Recognition of a tegument protein by an antibody Fv

The target was a tegument protein, or possibly one domain of it, with this sequence: MTEIEKLDAMLTELHVNHDLHRRFPEMDKDFSDKDWGWQVTVNDKNFGGNWDAICGYGSYGFKQGLLEVMGNIRDDNGVEGWLTAEQVVEIARKAGQQT

The starting antibody Fv had these sequences: VH: EVQLQQSGTVLARPGTSVKMSCKASGYTFTSYDMHWVKQRPGQGLEWIGSIIPSNGMSNYKQKFKGKAKLTAVTSASTAYMEVNSLTNEDSAVYYCTRESYYFPLAYWGQGTLVTVSA VL: DIQMTQTTSSLSASLGDRVTIGCRASQDTDGLVNWYQQKPDGAVRLLIYYASKLHSGVPSRFSGSGSGTHFSLTISNLEQEDIGTYFCHQSNQRYTTFGSGTKLEIK

Folding the sequences together gives this model.
Amino acid sequence: MTEIEKLDAMLTELHVNHDLHRRFPEMDKDFSDKDWGWQVTVNDKNFGGNWDAICGYGSYGFKQGLLEVMGNIRDDNGVEGWLTAEQVVEIARKAGQQT
Amino acid sequence: EVQLQQSGTVLARPGTSVKMSCKASGYTFTSYDMHWVKQRPGQGLEWIGSIIPSNGMSNYKQKFKGKAKLTAVTSASTAYMEVNSLTNEDSAVYYCTRESYYFPLAYWGQGTLVTVSA
Amino acid sequence: DIQMTQTTSSLSASLGDRVTIGCRASQDTDGLVNWYQQKPDGAVRLLIYYASKLHSGVPSRFSGSGSGTHFSLTISNLEQEDIGTYFCHQSNQRYTTFGSGTKLEIK
């Protein structure tokens, strides 16, 4: 089970509003020599707000099967990579507790 | 044909804000990230940040956090950048540019000149 | 964050010359390096993406090469319209960065 699949399953179990999809479906079609990978998008005010996690060619940690996150899950709204699904959920849980 | 049409020249006073626009045409606006780039007179290109138009998530170079705000209105196919608390250091040409396959910045607007003077 | 270094800030060449502009990344880019031309009037265009792929509508006298951390742009048979500043750019990370640019003049 890949880290992005684990994240999807964990968010589903936690009843977090999210979606899992191919990151770049047109590139899969026209530039299929690379794995452009998957994206999980989250929009849930009780779980870190508006953020994403990705794993695909060019993302932080892709070679190790690890996740990169961006958005409200970060205090600085920046990017962090090399994360496991469990690390991503922990970061998002802490972000949701800031109120 | 992909086109990015930017709003016109701005003359602004220090301490004010400016909001500039980038109207996109010739492609599905929500399918590609929009980036913004700053260039001061005689200087190179400096990446400011990007926005994902479909969901409004943005990512900024650290020095522009809290200085620049990126937004998008998908019904108008228009991206916006607001720069606040203007100083002389904000006098520059600002470009919008669209990401493409393999993540180059493949299409560029004509630039918006912002001049900040007392 | 990946820093992009162009050590040559300016360069003079003659019409018809072959010119090579170098760029070095502070770490491996997975080949996600791009080259841009900025004309004297400020217009910017993509020339090369993914280290060596020619962008649509760009003349074939432009070529790119490199891998890992070392990249170059080559202009063969230099023409007057090639005056401008050339920037390398990495897009491996969502925090993308430009090199400082190399200004090309025709002598």

Antibody residues carry the prefix HC (heavy chain) or LC (light chain), and unprefixed residues belong to the target. Numbering runs sequentially along each chain and follows no antibody convention. All structures and outcomes were computed, with effects judged from interface scores and not from experiment.

The site combined nonpolar patches with charged groups. In the starting model, the third heavy-chain loop lay against F24, M27, F31 and W36, while the second covered N50, W51 and M70. The light chain met Y57, Y60 and K63 and reached the acidic pair D52 and E68.

The first mutant, HC M57->I, replaced a methionine in the second heavy-chain loop that rested on N50, W51, D52 and M70. The modelled interface improved, and this design became the current lead. Isoleucine kept all of those contacts except D52, and HC N59 gained packing against V79. A shorter, branched side chain may have covered this patch with less loss of flexibility.

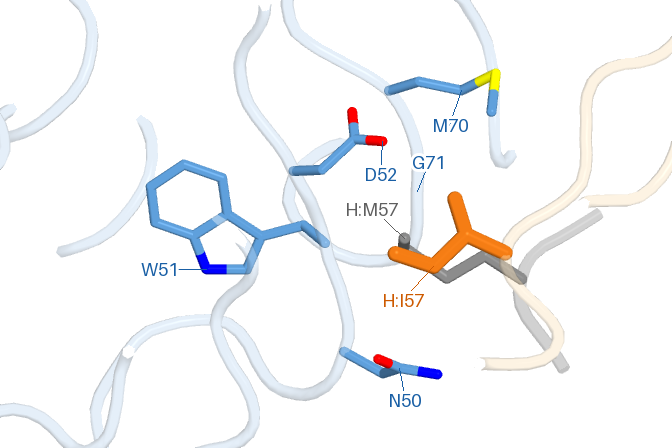
HC M57->I is shown beside target N50, W51, D52 and M70, with the old side chain gray, the new one orange and the target residues blue. These views use one predicted model apiece and draw its polar contacts as dashes; the description keeps to bonds found in a majority of the models.

The next mutant combined HC I57->T/HC S58->P/HC Y102->F/LC R94->F. HC I57 had covered N50, W51 and M70, HC S58 had grazed M70 and N77, and HC Y102 had touched W36 and hydrogen-bonded to D33. LC R94, in the third light-chain loop, had formed salt bridges with D52 and E68. The predicted loss was large. No reliable pose emerged, and although removing polar interactions was a plausible cause, the blame could not be assigned to one replacement.

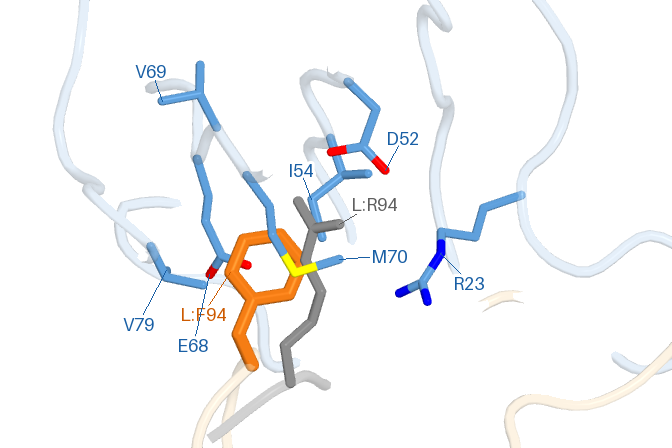
LC R94->F is shown near target D52, I54, E68 and M70, with the mutant laid onto the earlier design's pose.

In the first light-chain loop, LC D30->W replaced an aspartate that formed a salt bridge with K63 and held Y57 through packing and a backbone hydrogen bond. This mutant was far inferior by the score. Its placement on the target was uncertain, perhaps because the bulky, neutral indole both cancelled the charge pair and crowded the loop.

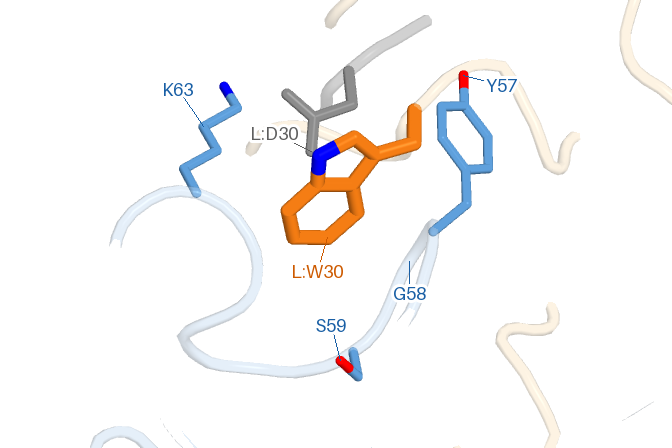
LC D30->W is shown with target Y57, G58, S59 and K63.

HC S58->I/LC G31->D/LC N92->F/LC Q93->G altered both chains. HC S58 had lightly touched M70 and N77, and LC G31 had no stable partner. In the third light-chain loop, LC N92 had rested on G58 and LC Q93 had hydrogen-bonded to R23. The result was a predicted gain, and all four replacements entered the current lead. LC F92 lay against G58 and Y60, and LC G93 made a main-chain hydrogen bond with the backbone of G58. HC I58 only brushed M70 and G71, and LC D31 found no lasting contact. Aromatic packing and a closer backbone approach were plausible contributors, but the combination did not separate their effects.

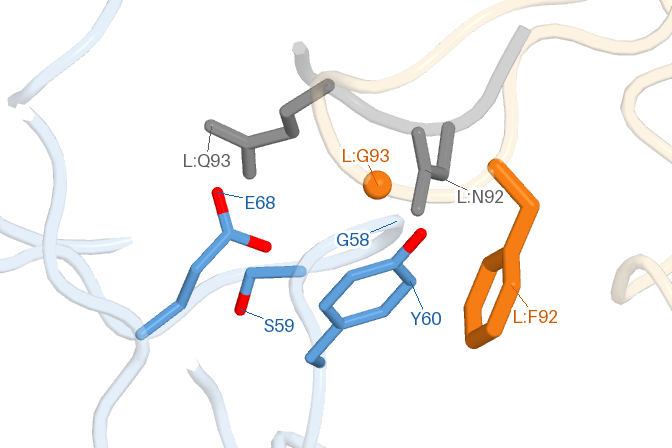
LC N92->F/LC Q93->G is shown near target G58, S59, Y60 and E68, with the old binder laid onto the new pose.

In HC Y32->H/HC S100->D/HC Y101->E/LC F92->H, the outgoing residues were largely aromatic. HC Y32 had hydrogen-bonded to E26, HC S100 had grazed M27, HC Y101 had covered M27 and F31, and LC F92 had met G58 and Y60. The modelled interface deteriorated. LC H92 preserved its contacts, but HC H32 and HC D100 had no steady partners and HC E101 scarcely reached M27. Carboxylates probably suited this nonpolar patch near E26 poorly, though no replacement was isolated.

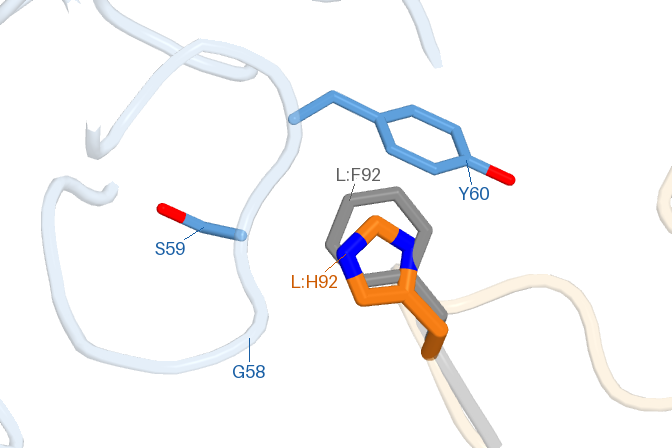
LC F92->H is shown with target G58, S59 and Y60.

LC R94->V changed only the arginine that paired with D52 and E68, lay along I54 and M70, and sat near the like-charged R23. The mutant was predicted to bind far more weakly. It had no dependable pose, which suggested that any relief of repulsion from R23 was outweighed by losing the salt bridges and the long side chain.

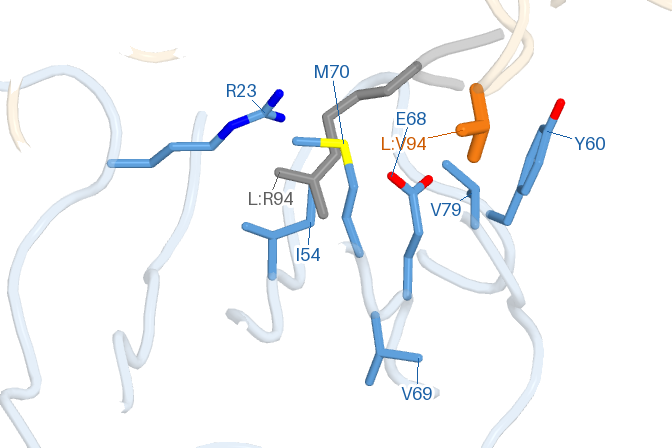
LC R94->V is shown near target R23, I54, E68 and M70, with the mutant laid onto the earlier design's pose.

LC F92->W enlarged the ring resting on G58 and Y60. By the score, it was inferior to the current lead. Tryptophan kept both contacts and reached W82, and LC Y49 gained packing on F31, but HC Y102 lost its hydrogen bond to D33. Accommodating the larger ring may have disturbed the fit elsewhere.

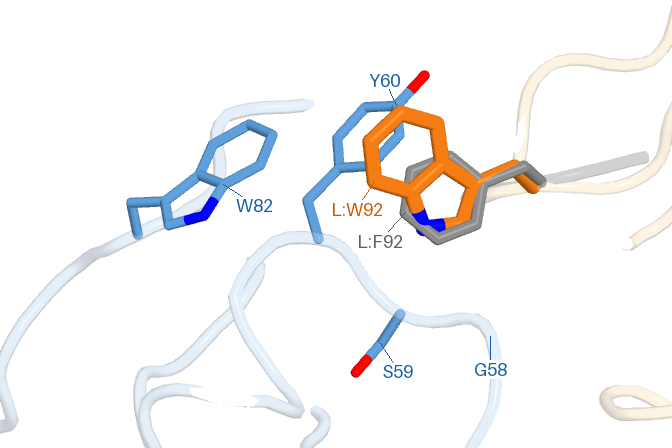
LC F92->W is shown with target G58, Y60 and W82.

LC R94->Y put an aromatic residue in place of the arginine bridging D52 and E68. A large predicted loss followed, and the complex could not be modelled with confidence. Tyrosine offers packing surface and a hydrogen-bond donor, but these apparently could not substitute for a positive charge.

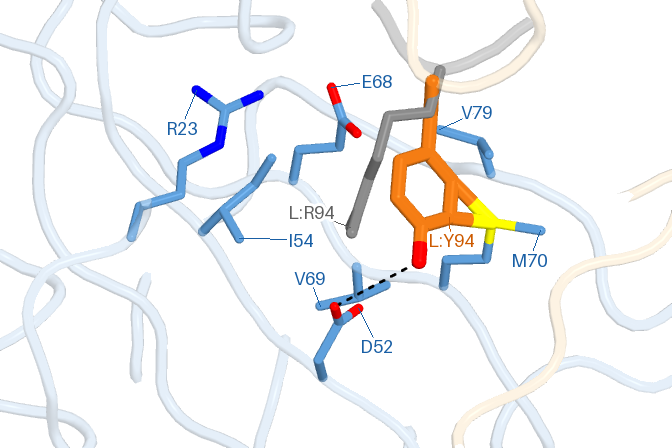
LC R94->Y is shown with target D52, I54, E68 and M70.

LC G93->V added a side chain where glycine had bonded to the backbone of G58. The modelled interface deteriorated sharply. Valine touched Y60, but the hydrogen bond disappeared and the antibody shifted on the target. Its branched side chain probably prevented the close approach, or the backbone conformation, that glycine allowed.

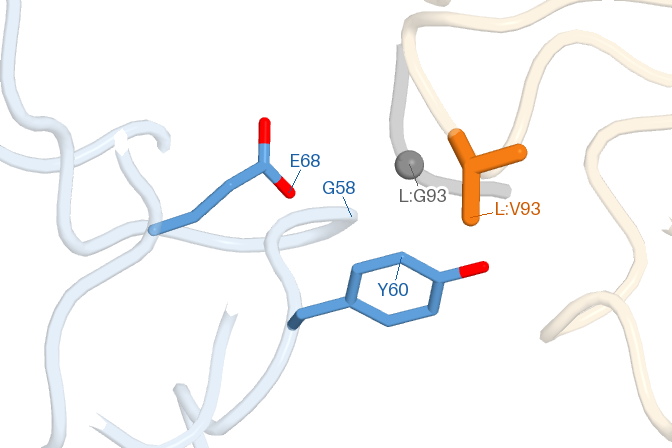
LC G93->V is shown with target G58, Y60 and E68.

In the third heavy-chain loop, HC Y101->W replaced the tyrosine lying on M27 and F31. Weaker binding was predicted. Tryptophan retained only M27, while neighbouring HC Y102 gained contact with M27 and lost its hydrogen bond to D33. The indole seemed too large to fit without rearranging the loop.

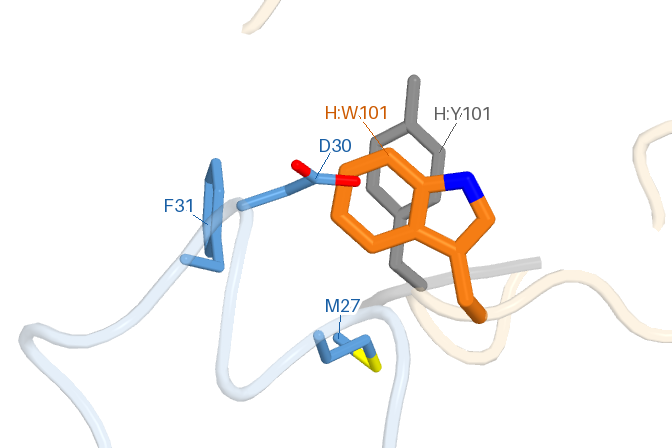
HC Y101->W is shown with target M27, D30 and F31.

LC F92->Y added a hydroxyl to the ring that touched G58 and Y60. This mutant proved far inferior by the score. Both contacts persisted, and new packing appeared between HC Y101 and F24, LC L32 and G58, and LC Y95 and V79. The contacts therefore did not explain the result, although a cost for stripping water from the hydroxyl was one possibility.

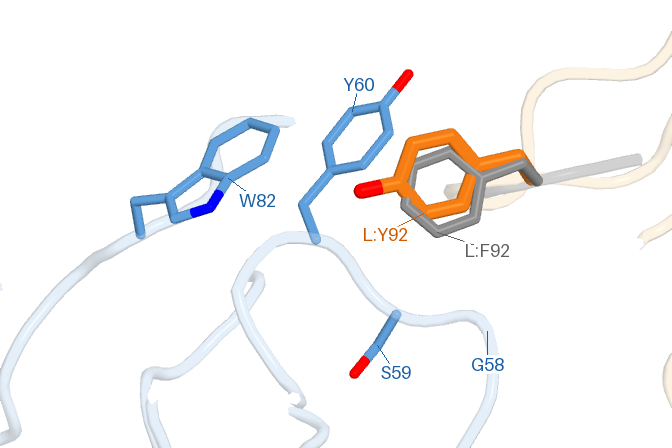
LC F92->Y is shown with target G58, S59, Y60 and W82.

HC Y101->F removed the hydroxyl from the ring covering M27 and F31. The mutant was predicted to bind more tightly and became the current lead. Phenylalanine kept the same partners. Together with the tryptophan and glutamate mutants, this suggested that the patch preferred a nonpolar ring of moderate size.

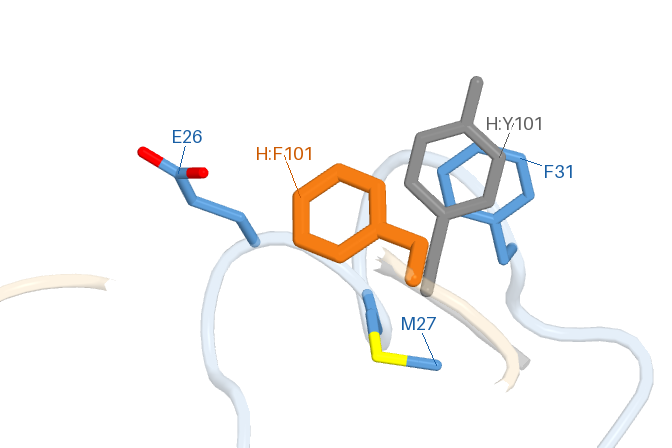
HC Y101->F is shown with target E26, M27 and F31.

LC Y95->R replaced a tyrosine of the third light-chain loop that only skimmed Y60. It was superior by the score and was carried into the current lead. Arginine settled against Y60, while LC F92 lost a contact with S59. No new salt bridge appeared, so the benefit may have come from laying a long, flexible, cationic side chain against an aromatic ring.

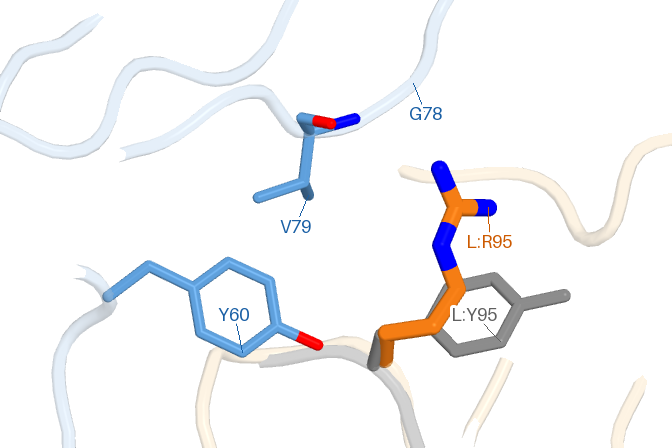
LC Y95->R is shown with target Y60, G78 and V79.

Next to it, LC R94->N exchanged the partner of D52 and E68 for a short, neutral amide. Predicted binding was much weaker, and no trustworthy pose was obtained. As with valine and tyrosine, the likely deficiency was the lack of a positive charge able to reach both carboxylates.

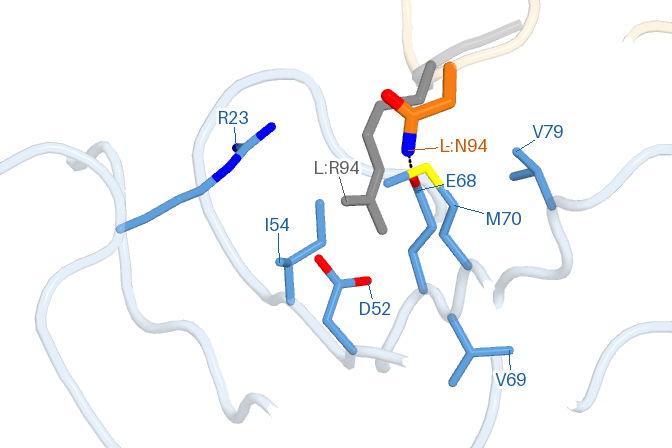
LC R94->N is shown with target R23, D52, I54 and E68.

LC L32->I moved the branch point of a side chain in the first light-chain loop that leaned on Y57. The outcome was a predicted loss. Isoleucine touched both Y57 and G58, but the hydrogen bond from LC Y50 to Y57 was gone. The altered shape may have nudged the two tyrosines out of alignment.

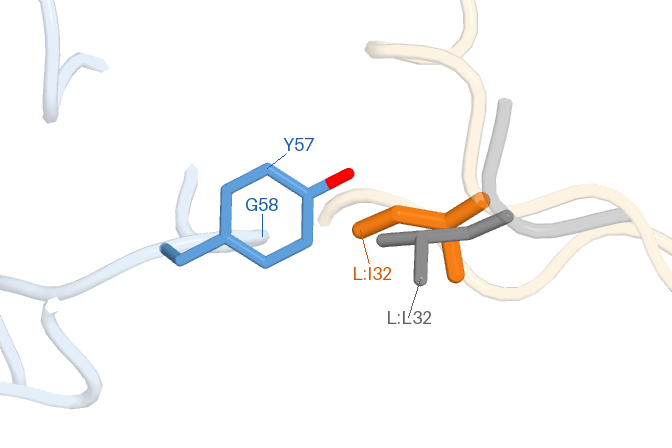
LC L32->I is shown with target Y57 and G58.

HC I57->G removed a side chain that, in the current lead, covered N50, W51, D52 and M70. The modelled interface deteriorated greatly. Glycine made only glancing contact with N50, G71 and N72, and HC F101 lost its packing on E26. New contacts from HC Y32 to F24, HC I52 to D52 and HC N55 to the backbone of V42 did not compensate, which implied that this position needed nonpolar bulk.

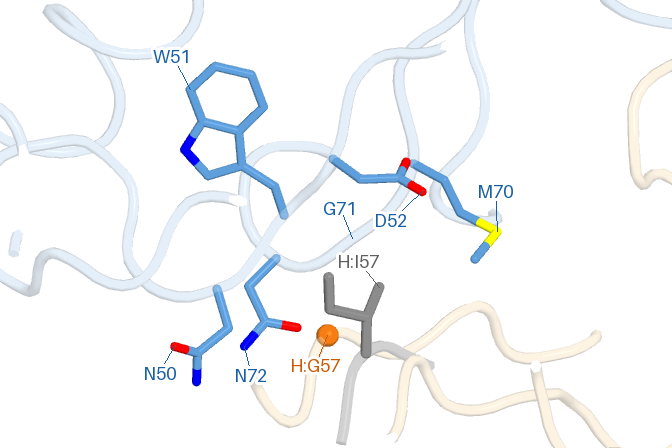
HC I57->G is shown with target N50, W51, D52 and M70.

The best design overall carried HC M57->I/HC S58->I/HC Y101->F/LC G31->D/LC N92->F/LC Q93->G/LC Y95->R. It was far superior to the starting Fv by the score, and its interface was modelled with confidence.

Its sequences were: VH: EVQLQQSGTVLARPGTSVKMSCKASGYTFTSYDMHWVKQRPGQGLEWIGSIIPSNGIINYKQKFKGKAKLTAVTSASTAYMEVNSLTNEDSAVYYCTRESFYFPLAYWGQGTLVTVSA VL: DIQMTQTTSSLSASLGDRVTIGCRASQDTDDLVNWYQQKPDGAVRLLIYYASKLHSGVPSRFSGSGSGTHFSLTISNLEQEDIGTYFCHQSFGRRTTFGSGTKLEIK

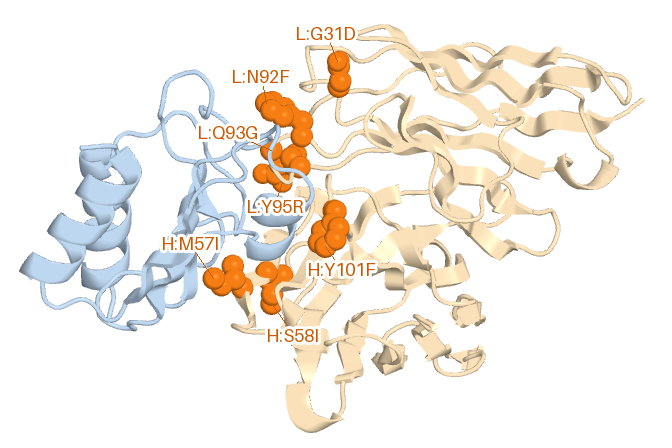
The whole final complex is shown with the target pale blue, the antibody pale orange and the side chains that differ from the start as orange spheres.

Against this target, the predictions favored arginine at LC 94 to pair with D52 and E68, and every neutral substitute tried there brought a large loss. Around it they favored phenylalanine at LC 92, glycine at LC 93 and arginine at LC 95, which fitted the backbone of G58 and the side chain of Y60. Aspartate at LC 30 and leucine at LC 32 were preferred beside K63 and Y57. On the heavy chain, the models favored isoleucine at HC 57 over W51 and M70, and phenylalanine at HC 101 against M27 and F31. The separate value of HC I58 and LC D31 remained unknown.

The predictions disfavored larger or hydroxylated rings at LC 92 and HC 101, valine at LC 93, tryptophan at LC 30 and loss of the side chain at HC 57. They also disfavored extra packing when it came at the expense of an existing hydrogen bond to D33, Y57 or G58.